A nanobody against a DUF4377 domain-containing protein

The nanobody covered a patch of strands and adjoining loops on its target, a DUF4377 domain-containing protein from Pseudomonadota. This surface mixed exposed aromatic and aliphatic side chains with several charged ones. All structures, and all verdicts on whether binding rose, fell or held, came from computation rather than measurement.

Target sequence: MSYRLTLLALGAALLAGCASPTAPARQGPAPAMEQLQGEWKQTGAGDKGILLRIDQQRLFAKAGCNGMFGPAAIDGGKLRAERLASTLMMCPPEAMQRDAKLSRQLEAGMDVSLDGERLKLSDGKDALIFERQPQGEIKFIYVAAERKACTGVAPMQCLQVRADKSKPWELHYGEIEGFQPEPGVAYRLRIKEVKVDNPPADASSIRWILDLVVEQEVVKKP

Starting nanobody: QVQLVESGGGLVQPGGSLRLSCAASGFISLIVAIGWYRQAPGKQRELVARFSSGRTPNYADSVKGRFTISGDNAKNTVYLQMNSLKPEDTAVYYCNAEALPGPGGFDVSDYWGQGTQVTVSS

Predicted complex (target, then binder):
Amino acid sequence: MSYRLTLLALGAALLAGCASPTAPARQGPAPAMEQLQGEWKQTGAGDKGILLRIDQQRLFAKAGCNGMFGPAAIDGGKLRAERLASTLMMCPPEAMQRDAKLSRQLEAGMDVSLDGERLKLSDGKDALIFERQPQGEIKFIYVAAERKACTGVAPMQCLQVRADKSKPWELHYGEIEGFQPEPGVAYRLRIKEVKVDNPPADASSIRWILDLVVEQEVVKKP
Amino acid sequence: QVQLVESGGGLVQPGGSLRLSCAASGFISLIVAIGWYRQAPGKQRELVARFSSGRTPNYADSVKGRFTISGDNAKNTVYLQMNSLKPEDTAVYYCNAEALPGPGGFDVSDYWGQGTQVTVSS
């Protein structure tokens, strides 16, 4: 009963021997939830890219305005969320529509594939491509309303930052990723500080990535 | 952090009405649920009314039909309309918010206001 051509056509997936040792049937390169753990950001969308985080059997996503979260699993090669809850912000209709669309897609289930550091979710109409994000430490900083002239490689305008209102402003040579300050507006930010592995000798060993704008204030001029 | 400030409490006769307000500030973009609890002297704090992303309010059985929770997102304010008040509604009413620690977080924290006294007596 062992060698059947029909058995190979019907049972190419490891029916020889036993059912126990083989993983459940997988459709091509379908990953397990364990492989998706961590933070992901949609590629090619800049500051408006979808943020996705998976922690055990839980999913968080943000497309525009409100974060959404709930239980999630991979079933039949699809990543499916169950009854996503969300934060309660009121936002412009376009941003709310992006949230609603993503919520529907995730609750309906999206085909999932993983290729190294790239995650793809697809529903046959849309394909969402994500890059795995580095781990980092959450910190709070203040950003002054005005940049200040400074000199890096060449003359430039530096952000002025401080960790505490009681401290003097310090020059920050570079940008905060994902942060587009308005002139005349002061900010308090929550950022992710990411260590850069093996930085070049003269390069920063630290990246600052915007996590949340906590406060902002238009600085009034006399 | 999320800060919550209640107002609208006071003394009212049985059968009367009050409207409580809860103004939220701080990291309000991370709030996932907000509502009202109360604590009468000598009793445990109990849920009164709460809503979340589903926008379907959850009410304590003792207040269903009499109390209504609503919100004004433009003002970041949640209201509790209390009608047909009874002496057993006498309590300190607390606003509560549950909020995420940040984008991609799952473990919510509770934030509480200072409370506002509601007294129902003749």

Numbering runs sequentially along each chain, without an antibody scheme. In the starting model, the binder's CDR1 and CDR2 lay along the target's S86–M89 loop, while CDR3 crossed the strands bearing target R53, R58 and F60. Every substitution below was made in the binder, and each variant was built on and compared with the best design so far, called the reference.

1. The predicted affinity conferred by G102R exceeded that of the starting design. In CDR3, the glycine had only grazed target R190. The arginine lay near target R53, a like charge, and binder V108 gained contact with target F69. That added packing may have helped, but the arginine's own contacts did not explain the gain. This variant became the reference.

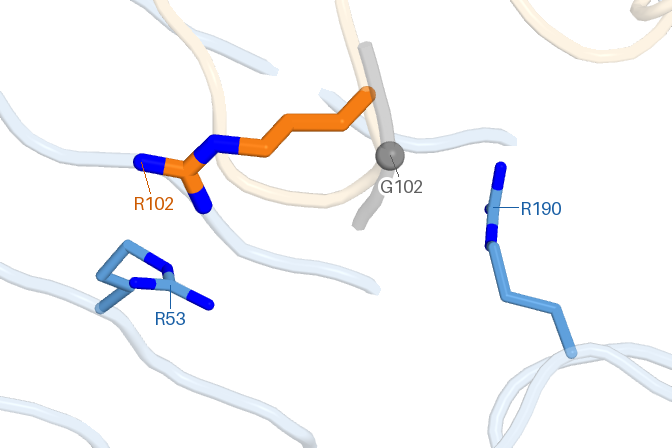
G102R near target R53 and R190, with the old side chain in gray, the new one in orange and target residues in blue. The close-ups each come from a single predicted structure, whose polar contacts are dashed; the discussion ignores those that don't recur across predictions.

2. With S52F+G104A, modelled binding deteriorated. In CDR3, A104 kept the glycine's backbone hydrogen bond to target R53 and added contact with target F60. In CDR2, F52 merely brushed target A85 and L88, while binder F51 lost its packing against that leucine. The CDR2 loss may have outweighed the CDR3 gain, and the reference stayed.

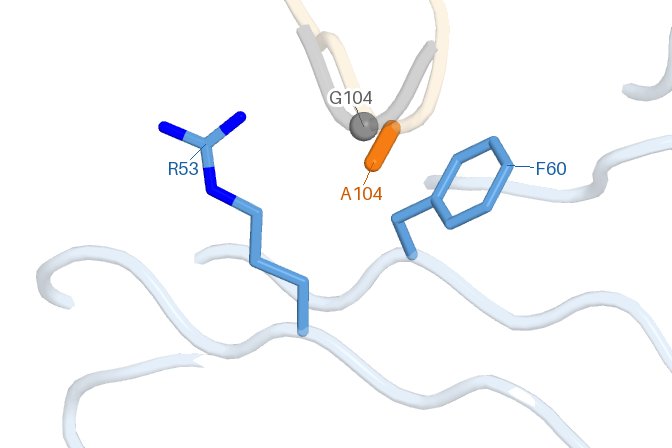
G104A beside target R53 and F60.

3. The predicted grip of the G54R+G104A variant neither tightened nor loosened appreciably. A104 again reached target F60, but binder F106 lost target F69. In CDR2, R54 replaced a glycine with no stable partner and came near the like charge of target R83. Small gains and losses may have cancelled, and neither substitution was kept.

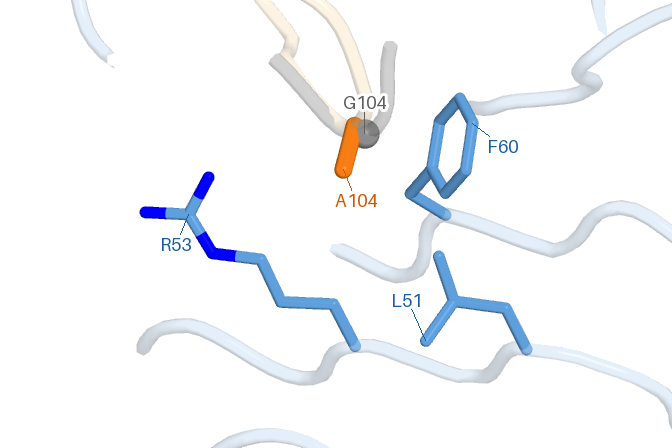
G104A with target L51, R53 and F60, the old binder superposed on the new pose.

4. Swapping in S29D+G54R+P101T gave a stronger predicted binder. In CDR1, D29 rested against target M89 as the serine had. R54 again approached target R83, position 101 in CDR3 had no lasting contact before or after, and binder F106 lost target F69. These contacts offered no explanation for the improvement, and all three substitutions entered the reference together.

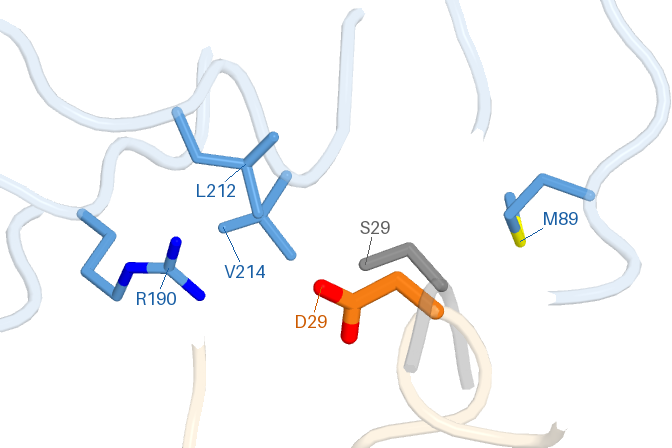
S29D with target M89, R190, L212 and V214.

5. L30F+I31W+F51Y pushed computed binding sharply downward. The variant could not be placed reliably on the target. In the reference, binder I31 made a main-chain hydrogen bond with target L88, F51 lay against the same leucine, and L30 skimmed target T87 and R190. Three larger side chains plausibly crowded this loop, and they were discarded.

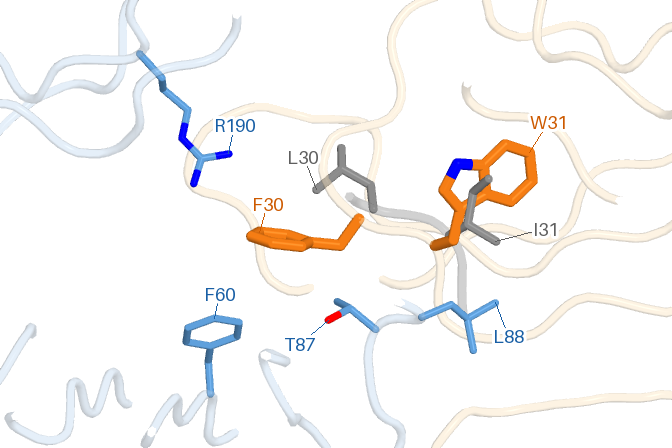
I31W and L30F with target F60, T87, L88 and R190.

6. The affinity predicted for D29S+R54G+V108P trailed far behind that of the reference. S29 still met target M89, P108 still met target F69, and G54 had no steady partner. Binder P103 lost target R190, although F27 and S53 gained target V214 and A85, respectively. Such modest shifts hardly explained the drop; the two reversions or a proline-constrained CDR3 could have been responsible. The reference stood.

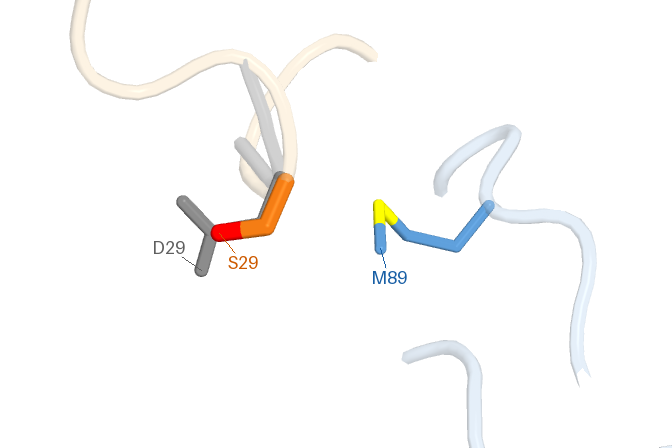
D29S beside target M89, the old binder superposed on the new pose.

7. For D29Q+A33E+F106E, predicted binding deteriorated severely. No dependable pose emerged. Binder F106 had nestled among target R53, D55, R58, L59 and F60, so glutamate replaced a broad nonpolar face with a charge that is costly to bury. That seemed a likely cause, though CDR1 also changed beside target M89 and L88, where A33 had made slight contact. Nothing was carried forward.

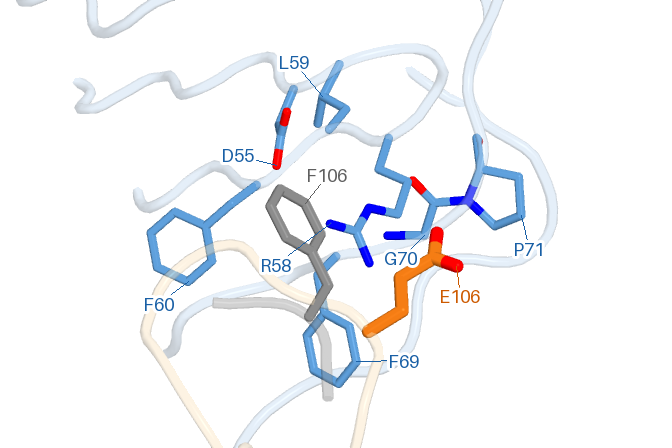
F106E with target D55, R58, L59, F60 and F69, the variant superposed on the earlier design's pose.

8. The modelled grip of the I31R+G104Y+F106D variant loosened greatly. Again the docking was too uncertain to read contacts from. An acid had once more replaced the F106 ring, while large side chains occupied both positions whose backbones had bonded to target L88 and R53. Any of these could have disrupted the fit, and the reference was retained.

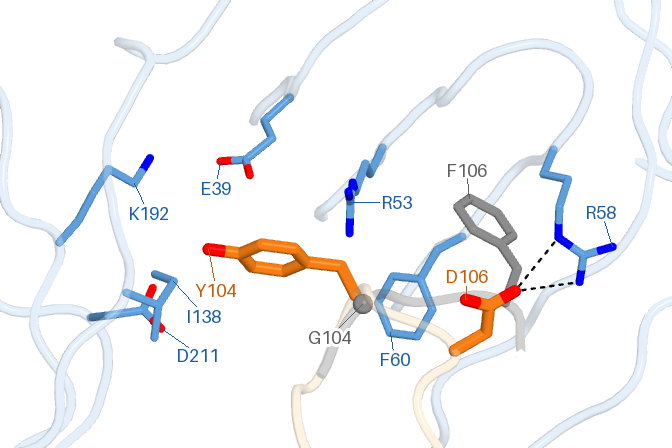
F106D and G104Y with target E39, R53, R58, F60, K192 and D211.

9. Introducing S52F+G104A into the current reference left a stronger predicted binder. A104 kept its backbone bond to target R53 and now pressed against both R53 and F60, as a methyl group filling a small gap might. F52 again only brushed the target. Binder F27, S53 and R55 drew closer to target V214, A85 and R83, respectively, while V32 and F51 lost contacts with the target's S86–L88 stretch. The same pair had hurt in variant 2, so its effect apparently depended on the substitutions from variant 4. Both changes joined the reference.

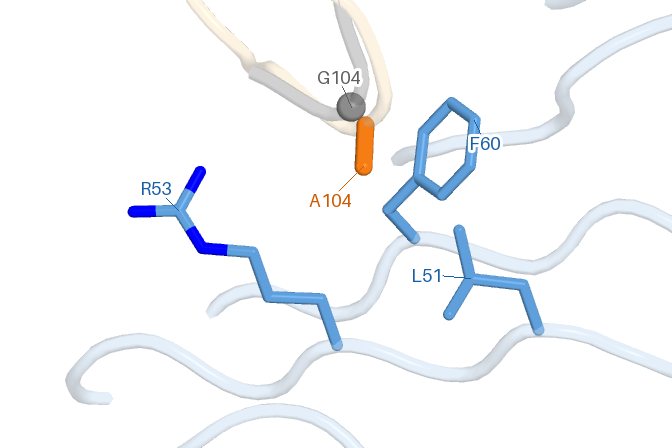
G104A with target L51, R53 and F60, the old binder superposed on the new pose.

10. F27W+R102I+F106L moved predicted binding downward. In this reference, binder R102 formed a salt bridge with target E39, which isoleucine could not. L106 stayed in the phenylalanine's site and added a backbone hydrogen bond to target R58, but lost target R53 and F69. In CDR1, W27 exchanged target V214 for F140. New packing by binder L100 and V108 apparently failed to compensate, and the variant was dropped.

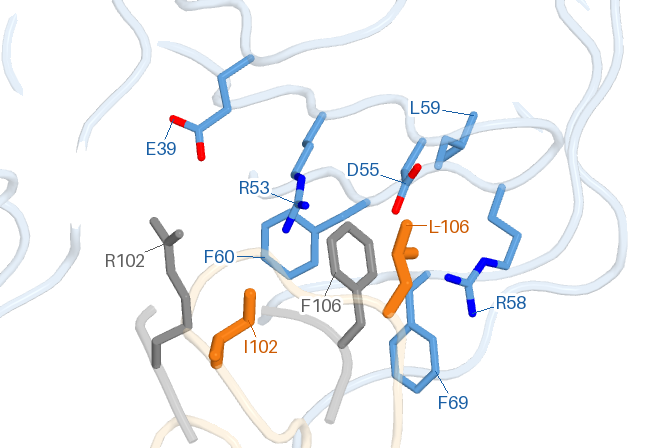
F106L and R102I with target E39, R53, D55, R58, L59, F60 and F69.

11. The computed affinity of L30I+S53T+R55I fell far short of the reference. Binder S53 had touched target A85 and hydrogen-bonded to the backbone of target S86. Threonine did neither, perhaps because its extra methyl displaced the hydroxyl. I55 gave up the arginine's packing against target R83, and binder F106 lost target F69. I30, like the leucine, only grazed target T87. The reference was unchanged.

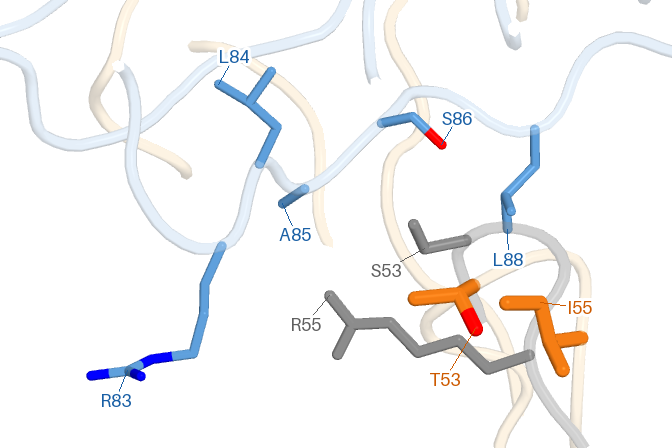
S53T and R55I with target R83, L84, A85, S86 and L88.

12. With R54G+R102Y+A104G, modelled binding deteriorated steeply. Each position lost something: 54 its packing against target L88, 102 its salt bridge to target E39, and 104 its backbone bond to target R53 and close fit with R53 and F60. Glancing contacts replaced them, so the losses probably added up. None of the substitutions was kept.

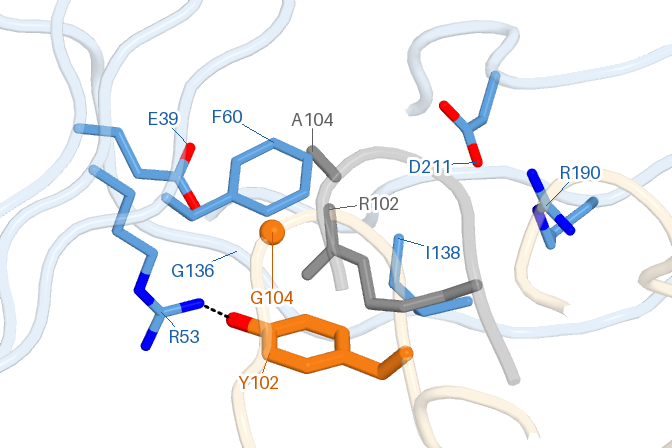
R102Y and A104G with target E39, R53, F60, G136 and I138.

13. The predicted hold of the I31T+R102L+F106M variant slackened greatly. T31 preserved the main-chain bond to target L88, which requires no particular side chain. M106 kept most of the phenylalanine's neighbors but lost target R53, and L102 could not pair with target E39. These losses echoed variant 10 and suggested that hydrophobicity alone was insufficient in CDR3. The reference remained.

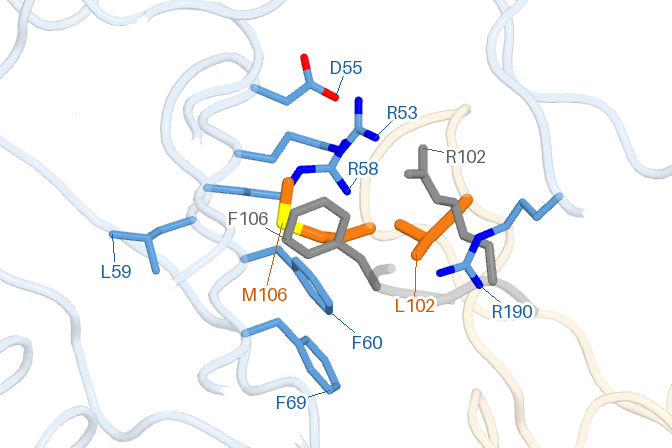
F106M and R102L with target R53, D55, R58, L59, F60, F69 and R190.

14. Swapping in G105V+D107N made a much weaker predicted binder. Asparagine is close to aspartate in size but uncharged, and the salt bridge from binder 107 to target R58 vanished. V105 only skimmed target R53, whereas the glycine had also skimmed F60 and F69. The lost charge pair was a plausible cause, as was a branched residue straining the CDR3 turn. Both substitutions were discarded.

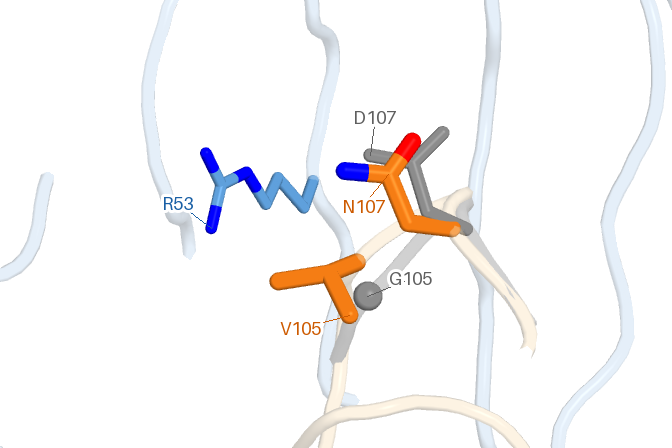
G105V and D107N with target R53, the old binder superposed on the new pose.

15. D29V alone pushed computed binding downward. Valine contacted target M89 just as aspartate had, while binder S53 gained packing with target S86 and F106 lost target F69. Position 29 therefore preferred aspartate to valine even beside a methionine, for reasons its own contacts did not reveal. D29 stayed.

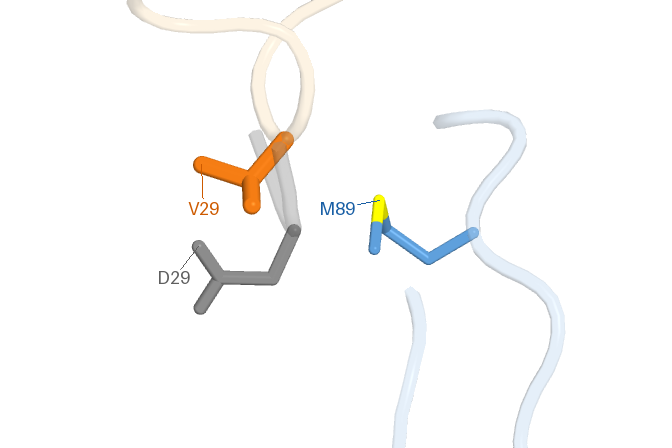
D29V beside target M89.

16. The predicted affinity conferred by D29G+V32I+G105E trailed that of the reference. CDR1 gained main-chain bonds to target V214, and I32 added target S86 and T87 to its F69 contact. E105 formed salt bridges with target R53 and K192, but also approached the target acids E39 and D211. Meanwhile, binder R102 lost its salt bridge and A104 its backbone bond. The new interactions seemed to come at the expense of existing ones, and the variant was set aside.

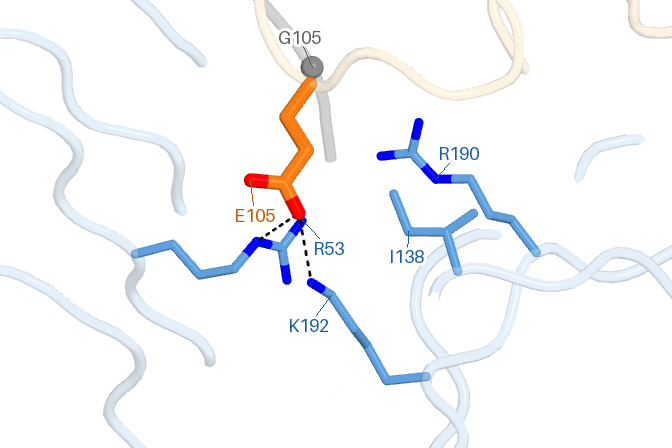
G105E with target R53, I138, R190 and K192, the old binder superposed on the new pose.

17. For R54E+R102K, modelled binding deteriorated. E54 lost the arginine's contact with target L88. K102 remained near target R53 but no longer bridged to target E39, suggesting that arginine's reach and forked head mattered beyond its charge. Neighboring contacts also shifted, with binder S53 leaving target A85, so neither substitution could be blamed alone. The reference stood.

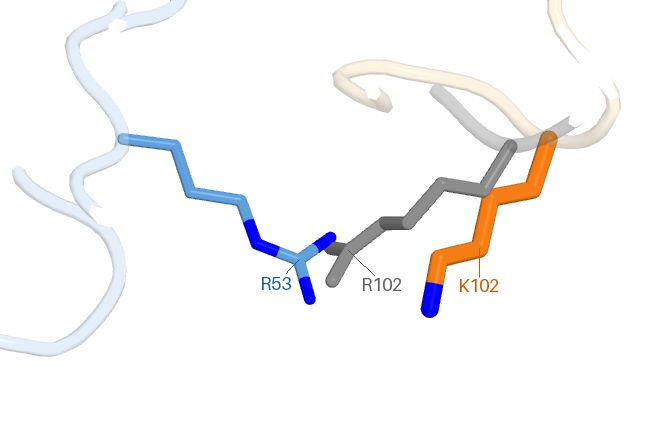
R102K beside target R53, the old binder superposed on the new pose.

The best design overall was variant 9, carrying S29D+S52F+G54R+P101T+G102R+G104A. Its predicted binding was far better than that of the start, and its interface was modelled with confidence.

Final nanobody: QVQLVESGGGLVQPGGSLRLSCAASGFIDLIVAIGWYRQAPGKQRELVARFFSRRTPNYADSVKGRFTISGDNAKNTVYLQMNSLKPEDTAVYYCNAEALTRPAGFDVSDYWGQGTQVTVSS

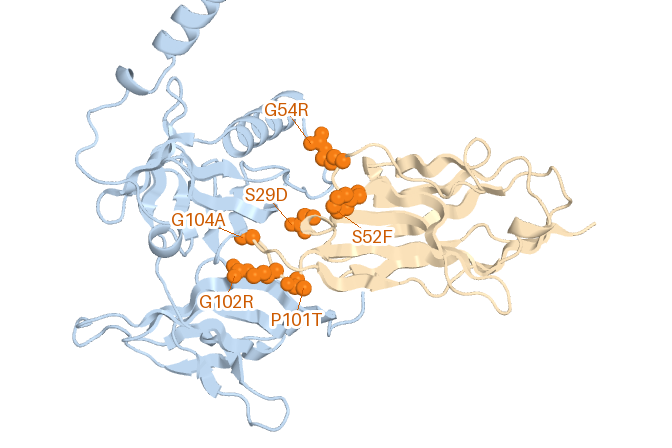
The final complex, with the target in pale blue, the binder in pale orange and side chains that differ from the start as orange spheres.

On the target's strands, the predictions favored a CDR3 with phenylalanine at 106, spread across target R53, D55, R58, L59, F60 and F69. Around it they favored arginine at 102 for target E39, aspartate at 107 for target R58, glycine at 105 and, in the final background, a small alanine at 104 against target R53 and F60. Binder V32 and L100 added nonpolar cover for target F69.

Along the target's loop, they favored aspartate at 29 beside M89, a main-chain bond from 31 to L88, serine at 53 for the S86 backbone, and arginines at 54 and 55 lying against L88 and R83. Only the preferences at 102 (arginine over glycine) and 29 (aspartate over valine) were tested singly; the rest were inferred from combinations and contacts. The predictions argued against acids or aliphatic replacements at 106, added bulk at 30 and 31, and any change that sacrificed the salt bridges to target E39 and R58.